Mutating a minibinder against a Roizmanbacteria endonuclease

Target, an endonuclease from Candidatus Roizmanbacteria (possibly one domain of it): MHYFYILRCSGNSLYCGQTTSIGRRIKEHNEDPKKSARYTWGRRPVRLVYFEEYKTLSDVLKRELEVKSWTKKKKELLVESWKAGKK

Starting binder, 84 residues: SEVEAILRRLRRLARFAERLGVAAILAVLRYYEPRLVAVANGEVDAAFYANNGGYDNEQDYLYDLQDTLDRFAEYLDEEEARRQ

The predicted pose of the binder on its target:
């Protein structure tokens, strides 16, 4: 299973990525300087605010690329819709 | 320059993805390549892409791209090792 995810970074920015394990990846972003991302390391702590599941690498990479091309406002709308649809 | 170094790395990874038949990664690399070429040629400022993608500045855009390349390199290395 592949996951597209969005993190909320310190300073209120968003980071988009994909992984096969959300729990492991968030820990890496926050705790492992070699496995983290250049973008997130200086913006720790980061927390999960959105995710989607995909069965294939192709589908998750298509989604990641699509969302990365969006304005921040559009990314924020996606994050907010997830909160509205979830308790 | 930093953009030219990223472009060279991107091209190496594209050849690697193509050799292994990992079309999903190759497609993403082919999306970024012309954009980086335009930046390297001075035709587009990297800040233009950063602003459109909601990054604070061009360095953050380039950091995110480099992180993407790191993930692809790791995936391709693992895929190659599996086939050995």

The binder's helix 2 and the far end of its helix 4 rest on a helical target surface formed by Leu57, Leu61 and Leu65. Helix 4 also presents acidic side chains to the target's Lys68 and to a target loop carrying Ala37, Arg38, Tyr39 and Arg43. All structures and binding outcomes here are computer predictions, not measurements. Each variant is built on the current lead, initially the starting binder, and compared with it.

Against the target, R71K with F72W, both in helix 4, makes for a much worse predicted binder. The binder's Arg71 forms a salt bridge with target Glu64, and its Phe72 packs against target Leu61. Lysine only grazes Gln18 and Glu64, and tryptophan, despite its larger ring, hardly reaches Leu61. Either loss could be responsible, and neither mutation is kept.

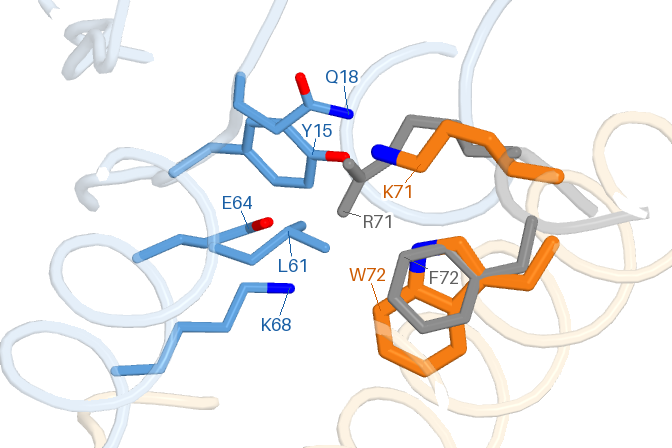
R71K and F72W near target Gln18, Leu61 and Glu64, with old side chains in gray, new ones in orange and target residues in blue. Only one of the repeated predictions is pictured each time, with dashes for its possible hydrogen bonds; the text goes by what most predictions agree on, which may be fewer bonds.

Carrying Y63D in helix 4, the binder is predicted to bind better than the current lead. Aspartate lies against target Arg38, as tyrosine did, and binder Glu74 gains a salt bridge with target Lys35. A negative charge plausibly suits this basic loop, although Asp63 itself forms no salt bridge here. This variant becomes the lead.

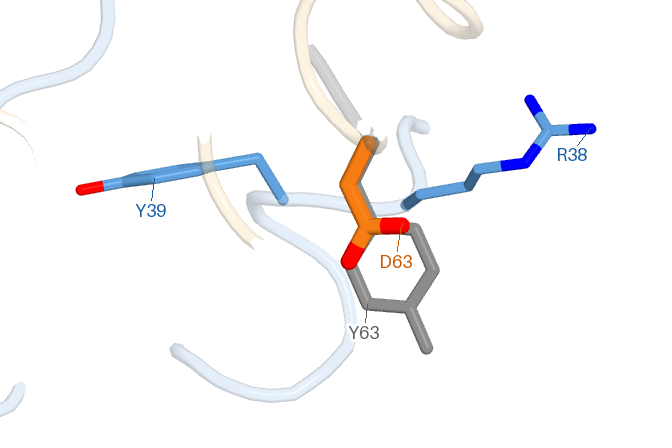
Y63D beside target Arg38 and Tyr39.

With A24L in helix 2 and D60A in helix 4, the variant is modelled to bind far more weakly than the lead. Ala24 sits against target Leu57 and Ser58, whereas leucine meets Ser58, Leu61 and Lys62, and the binder's Val28 and Phe72 both lose Leu61. Ala60 still touches target Tyr39 but cannot pair with Arg43 as aspartate did. The bulkier leucine may disturb the hydrophobic patch, though the two effects are not separated. Both are dropped.

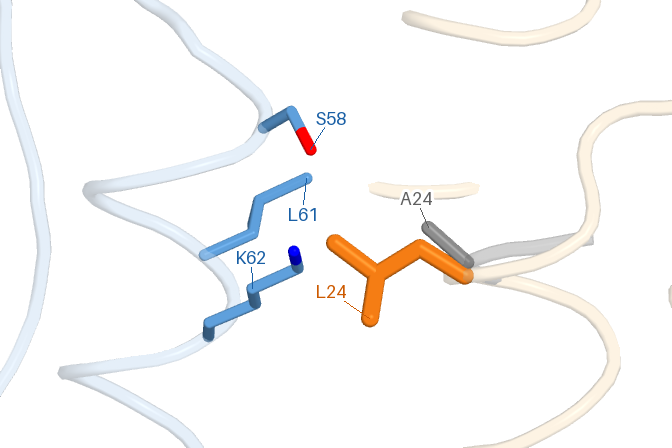
A24L with target Ser58, Leu61 and Lys62, the old binder overlaid on the new pose.

The predicted effect of D67Q on binding is a large reduction. Asp67, in helix 4, nestles against target Ala37 and Arg38, hydrogen bonds to the backbone of Arg38 and Tyr39, and forms a salt bridge with Arg38. Glutamine keeps only Ala37 and bonds to the Ser36 backbone instead, while binder Gln66 and Asp70 also let go of Arg38. A short carboxylate is well suited to accepting backbone hydrogen bonds, and the longer amide seems a poor substitute. Asp67 stays.

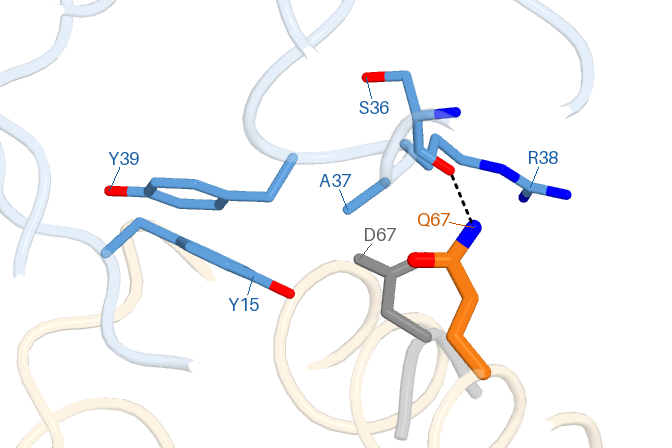
D67Q with target Ser36, Ala37, Arg38 and Tyr39.

V39I, in helix 2, makes for a better binder in the model. Neither valine nor isoleucine has a lasting contact with the target, so any effect is presumably indirect. The binder's loop gains backbone hydrogen bonds, from Gly53 to target Ser69 and Trp70 and from Gly54 to Trp70. Meanwhile binder Ala24 loses Leu57, Val28 loses Leu61 and Glu74 loses Lys35. Altered packing within the binder may shift how it sits. Ile39 is carried forward.

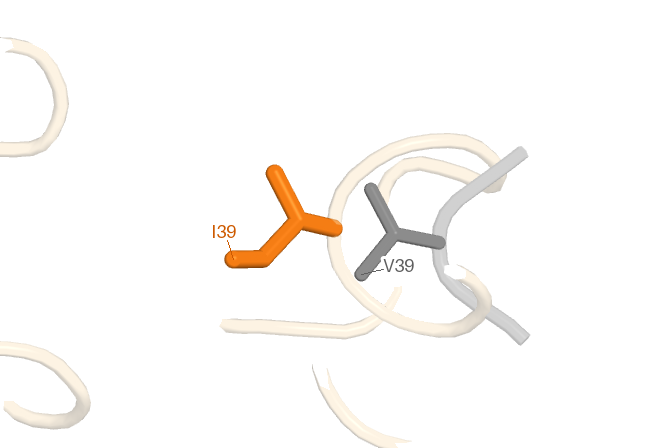
V39I, with no target residue near enough to be drawn.

Carrying Q66V and R71K in helix 4, the binder is expected to bind worse than the current lead. Valine preserves the glutamine's packing against target Arg38. Lysine again fails to reproduce the salt bridge with target Glu64 and merely brushes Arg25, and the binder loop's new bonds to Ser69 and Trp70 disappear. Both lysine variants fare poorly, but each has a second mutation, so the blame remains shared. The lead is unchanged.

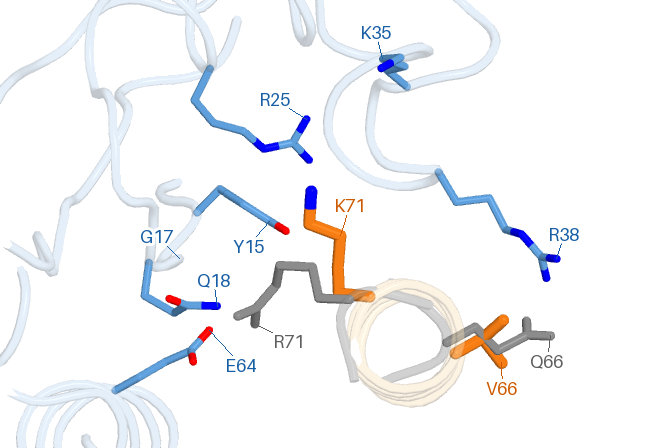
Q66V and R71K near target Arg25, Arg38 and Glu64.

The variant with D67A and Y75R, both in helix 4, has much weaker predicted binding than the lead. Alanine touches target Ala37 but has no side-chain atoms able to bond to the Arg38 and Tyr39 backbone. Arg75 still lies on target Leu57, though it brings a charge to a greasy surface. The binder loop also loses Ser69 and Trp70. Given D67Q, the missing aspartate is the likelier cause. Neither mutation is retained.

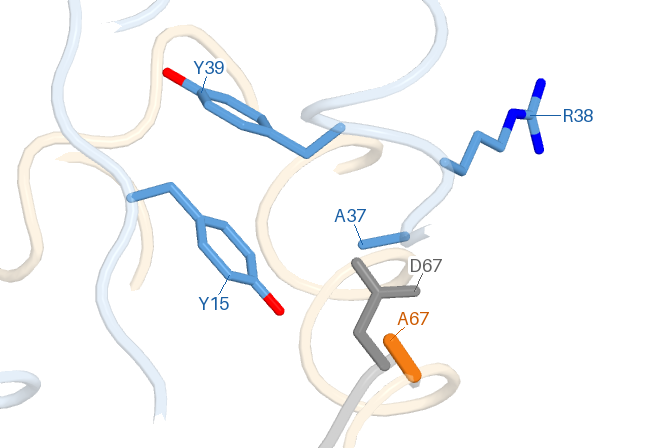
D67A with target Tyr15, Ala37, Arg38 and Tyr39.

The computed effect of D60P, judged against the current lead, is about neutral. Proline keeps the packing against target Tyr39 and gives up the salt bridge with Arg43, which therefore looks dispensable. Proline often disrupts helices, but may be tolerated this early in helix 4. The result also casts more suspicion on A24L in the earlier pair. With no gain, the lead keeps Asp60.

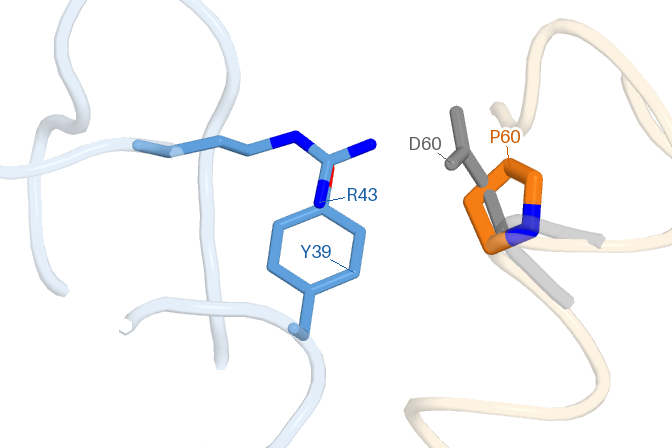
D60P beside target Tyr39 and Arg43.

Together, V28T in helix 2 and D67A make for a far worse predicted binder. Val28 packs against target Leu65, whereas threonine, similar in shape but polar, only skims Leu61 and Leu65. Ala67 this time has no stable contact at all. Both the leucine patch and the Arg38 loop lose partners, so the cost of threonine alone is unknown. The pair is discarded.

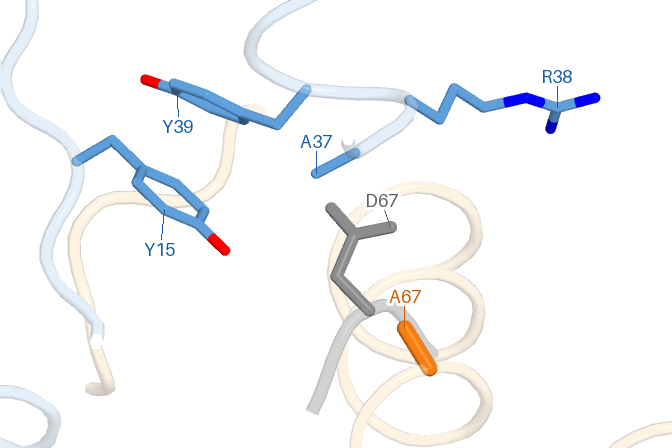
D67A near target Ala37, Arg38 and Tyr39.

Carrying V28I, the binder is modelled to bind worse than the current lead. Isoleucine keeps the contact with target Leu65 and adds Leu61, so the contacts alone do not explain the decline. The space between binder helix 2 and the target may fit valine better than anything larger. Val28 stays.

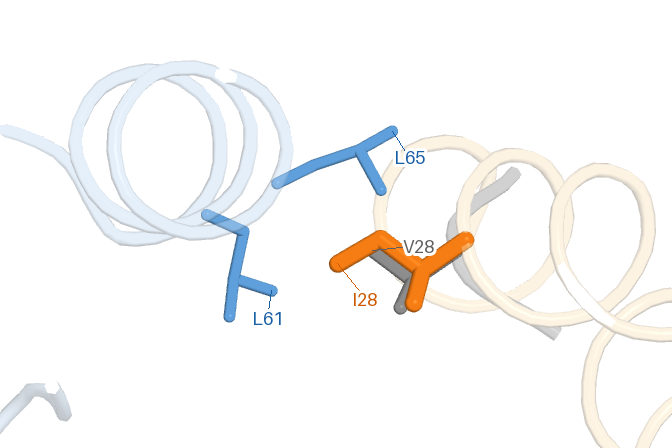
V28I against target Leu61 and Leu65.

With D60W and R71Y, the variant is predicted to bind more weakly than the lead. Tryptophan packs against target Tyr39 and tyrosine against target Gln18, but the salt bridges with Arg43 and Glu64 are gone, as are the binder loop's bonds to Ser69 and Trp70. Proline showed that the Arg43 pairing can be spared, so the cost more likely comes from added bulk or the change at position 71. Neither is kept.

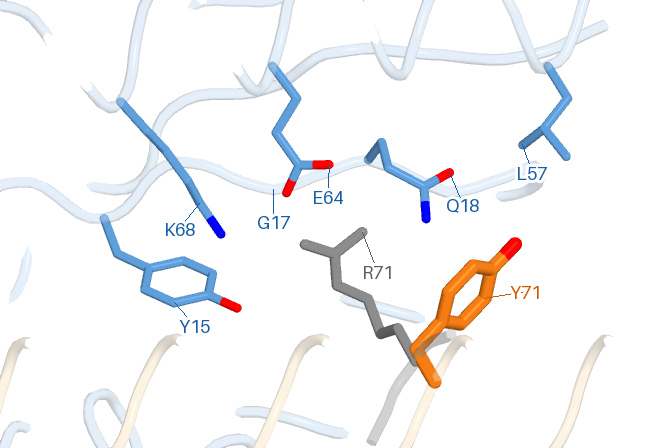
R71Y near target Tyr15, Gln18 and Glu64.

The effect of D67Q, now on the lead containing Ile39, is a large reduction in computed binding. Glutamine touches only target Ala37, losing the aspartate's hold on Arg38 and the Tyr39 backbone, and binder Asp70 loses its salt bridge with Arg38. Ile39 evidently does not compensate, and the lead stands.

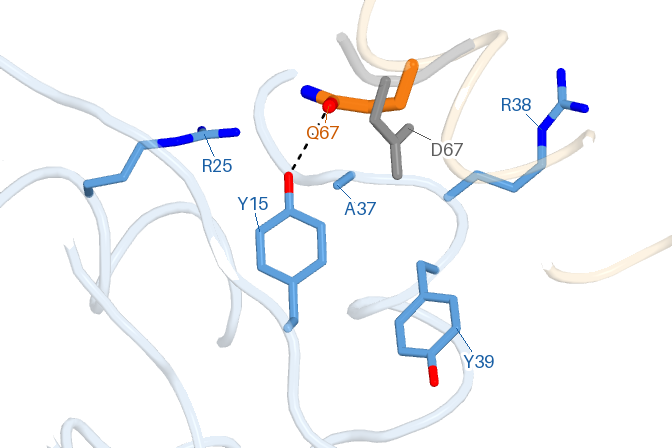
D67Q beside target Ala37, Arg38 and Tyr39.

Against the target, Y55F in the binder's loop with R71D in helix 4 makes for a better predicted binder. Phenylalanine packs on target Tyr39 as tyrosine did. Arg71 paired with target Glu64 but sat close to the like-charged Lys68; Asp71 pairs with target Arg25 instead, at the price of lying near Glu64. Binder Ala24 regains Leu57, and Asp67 gains packing on target Tyr15 while losing its salt bridge with Arg38. The new charge pair is an appealing explanation, but neither mutation is tested alone. Both enter the lead.

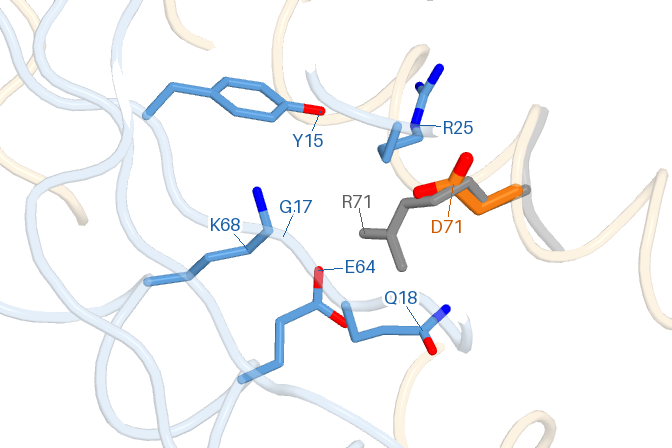
R71D among target Arg25, Glu64 and Lys68.

Carrying F72D, the binder is expected to bind far worse than the current lead. The phenyl ring that covered target Leu61 gives way to a carboxylate, which hydrogen bonds to Gln18 and sits near the like-charged Glu64. Binder Ala24 and Tyr32 also lose target Leu57 and Leu65. Although acids suit other parts of helix 4, this position appears to need a hydrophobic side chain. Phe72 stays.

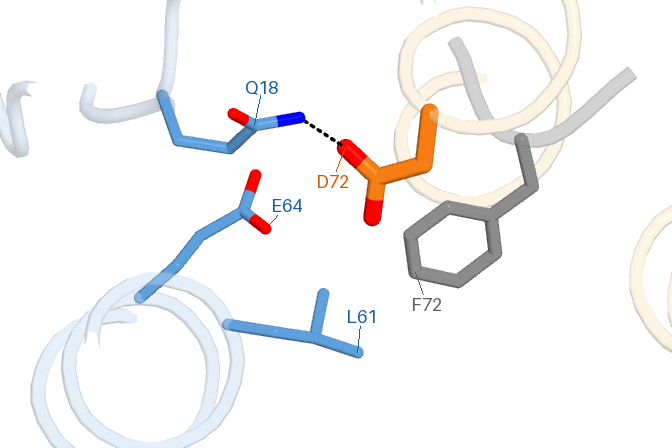
F72D with target Gln18, Leu61 and Glu64.

The variant with G53A, in the binder's loop, and the current lead are predicted to bind about the same. Alanine keeps the backbone hydrogen bond to target Lys75, but the loop's bonds to Ser69 and Trp70 vanish, while binder Val28 regains Leu61. Those bonds thus seem replaceable, and may not be why V39I helped. The lead retains Gly53.

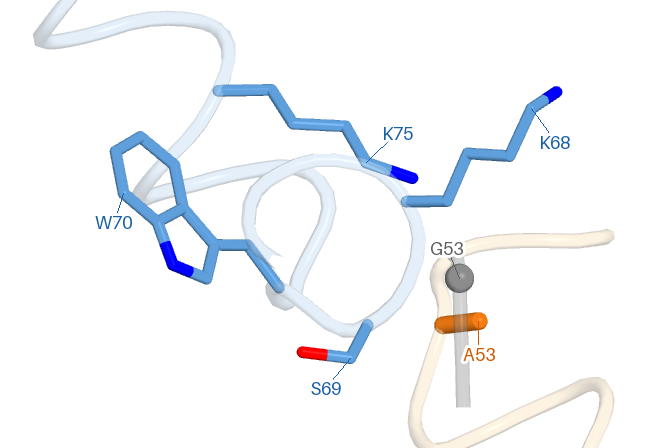
G53A near target Ser69, Trp70 and Lys75.

The modelled effect of D67Q on the lead containing Phe55 and Asp71 is a large reduction. Glutamine holds only target Ala37, giving up Tyr15, Arg38 and the backbone hydrogen bonds, and binder Gln66 and Asp70 lose Arg38 too. Asp67 has no salt bridge in this lead, so its value probably lies in its fit and backbone bonding. It stays.

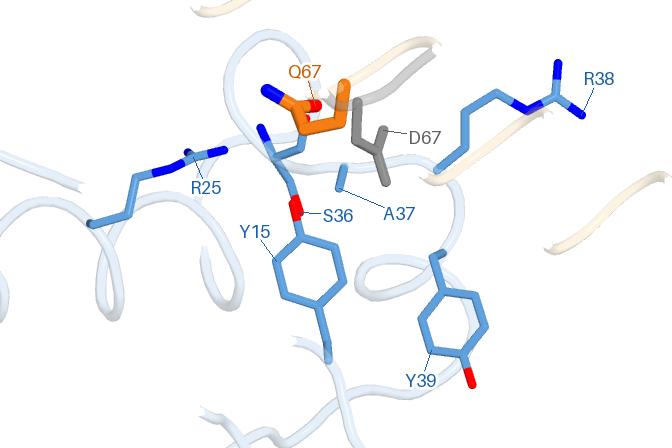
D67Q with target Tyr15, Ala37, Arg38 and Tyr39.

D67E makes for a much worse binder in the prediction. Glutamate preserves the charge, packs against target Tyr15 and Ala37, and even forms a salt bridge with Arg25. However, it leaves Arg38 and no longer bonds to the Arg38 and Tyr39 backbone. An extra methylene seems to carry the carboxylate out of position, so charge alone is not enough. The mutation is dropped.

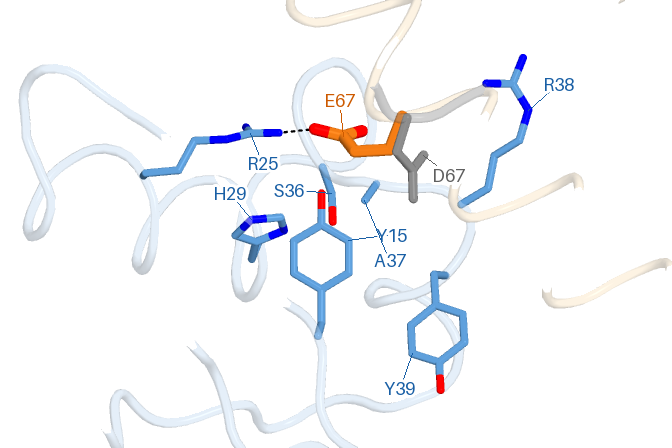
D67E with target Tyr15, Arg25, Ala37, Arg38 and Tyr39.

Carrying V28Y, the binder is predicted to bind worse than the current lead. Tyrosine extends beyond target Leu65 to Leu61 and Glu64, while the binder's loop loses Ser69 and Trp70. As with isoleucine, a larger side chain touches more of the target without helping, perhaps because it displaces the binder. Valine remains.

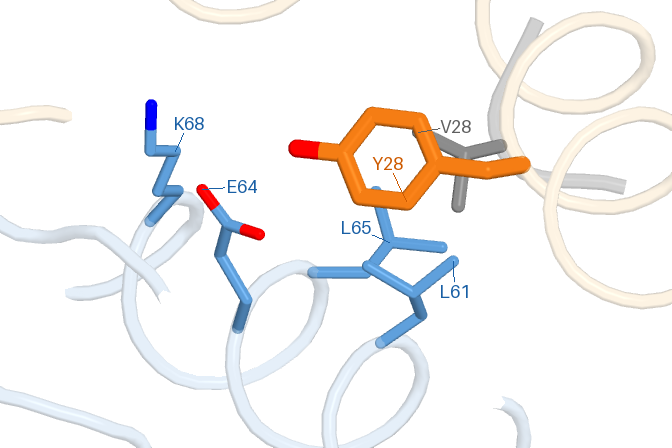
V28Y against target Leu61, Glu64 and Leu65.

With A24S and D67E, the variant's computed binding is far weaker than the lead's. Serine keeps the alanine's contact with target Ser58 but loses Leu57. Glutamate again misses the Arg38 and Tyr39 backbone and pairs with target Arg25, which binder Asp71 now loses. D67E is very costly by itself, so little can be inferred about serine. Neither is kept.

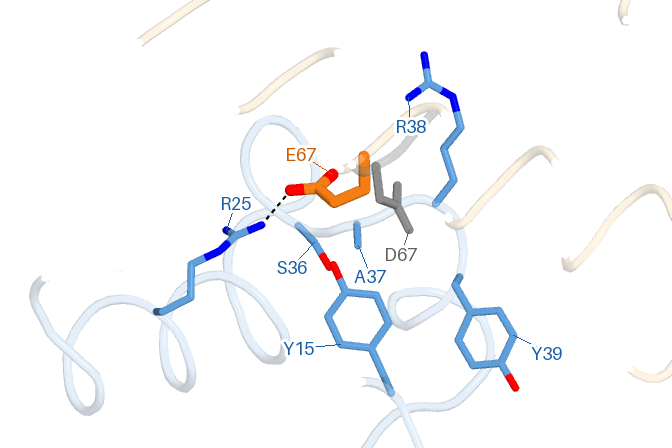
D67E near target Arg25, Ala37, Arg38 and Tyr39.

The best design overall combines V39I, Y55F, Y63D and R71D. It has a confidently modelled interface and is predicted to bind far better than the starting binder.

Final binder: SEVEAILRRLRRLARFAERLGVAAILAVLRYYEPRLVAIANGEVDAAFYANNGGFDNEQDYLDDLQDTLDDFAEYLDEEEARRQ

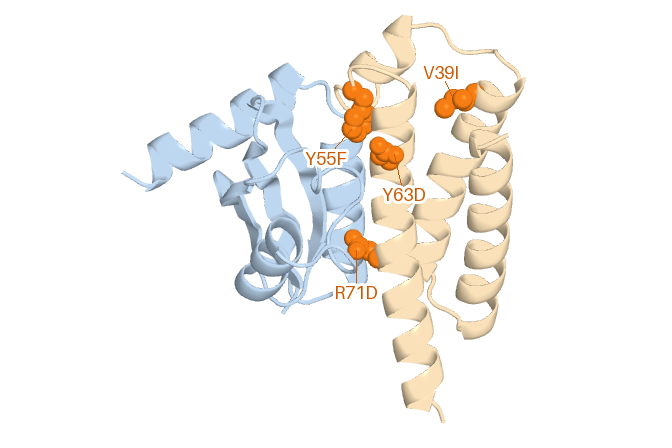
The final complex, with the target in pale blue, the binder in pale orange and side chains that differ from the start as orange spheres.

The predictions favor, above all, an aspartate at binder position 67, hydrogen bonded to the backbone of target Arg38 and Tyr39. Glutamine and glutamate there are very costly, as are both variants containing alanine. Around it they favor an acidic face on helix 4, with Asp63 and Asp70 at target Arg38, Asp64 at Lys68 and Asp71 at Arg25, although Asp71 is supported only together with Phe55, which rests on target Tyr39.

On the target's leucine patch, the predictions favor closely fitting hydrophobic side chains: binder Phe72 on Leu61, Val28 on Leu65 and, less certainly, a small Ala24 at Leu57 and Ser58. Binder Tyr31, Tyr32 and Tyr75 complete this surface, and Ile39 helps from outside the interface. Position 60 tolerates proline and position 53 alanine. The changes to avoid are a longer or uncharged side chain at 67, an acid at 72 and extra bulk at 28, even when they bring new contacts.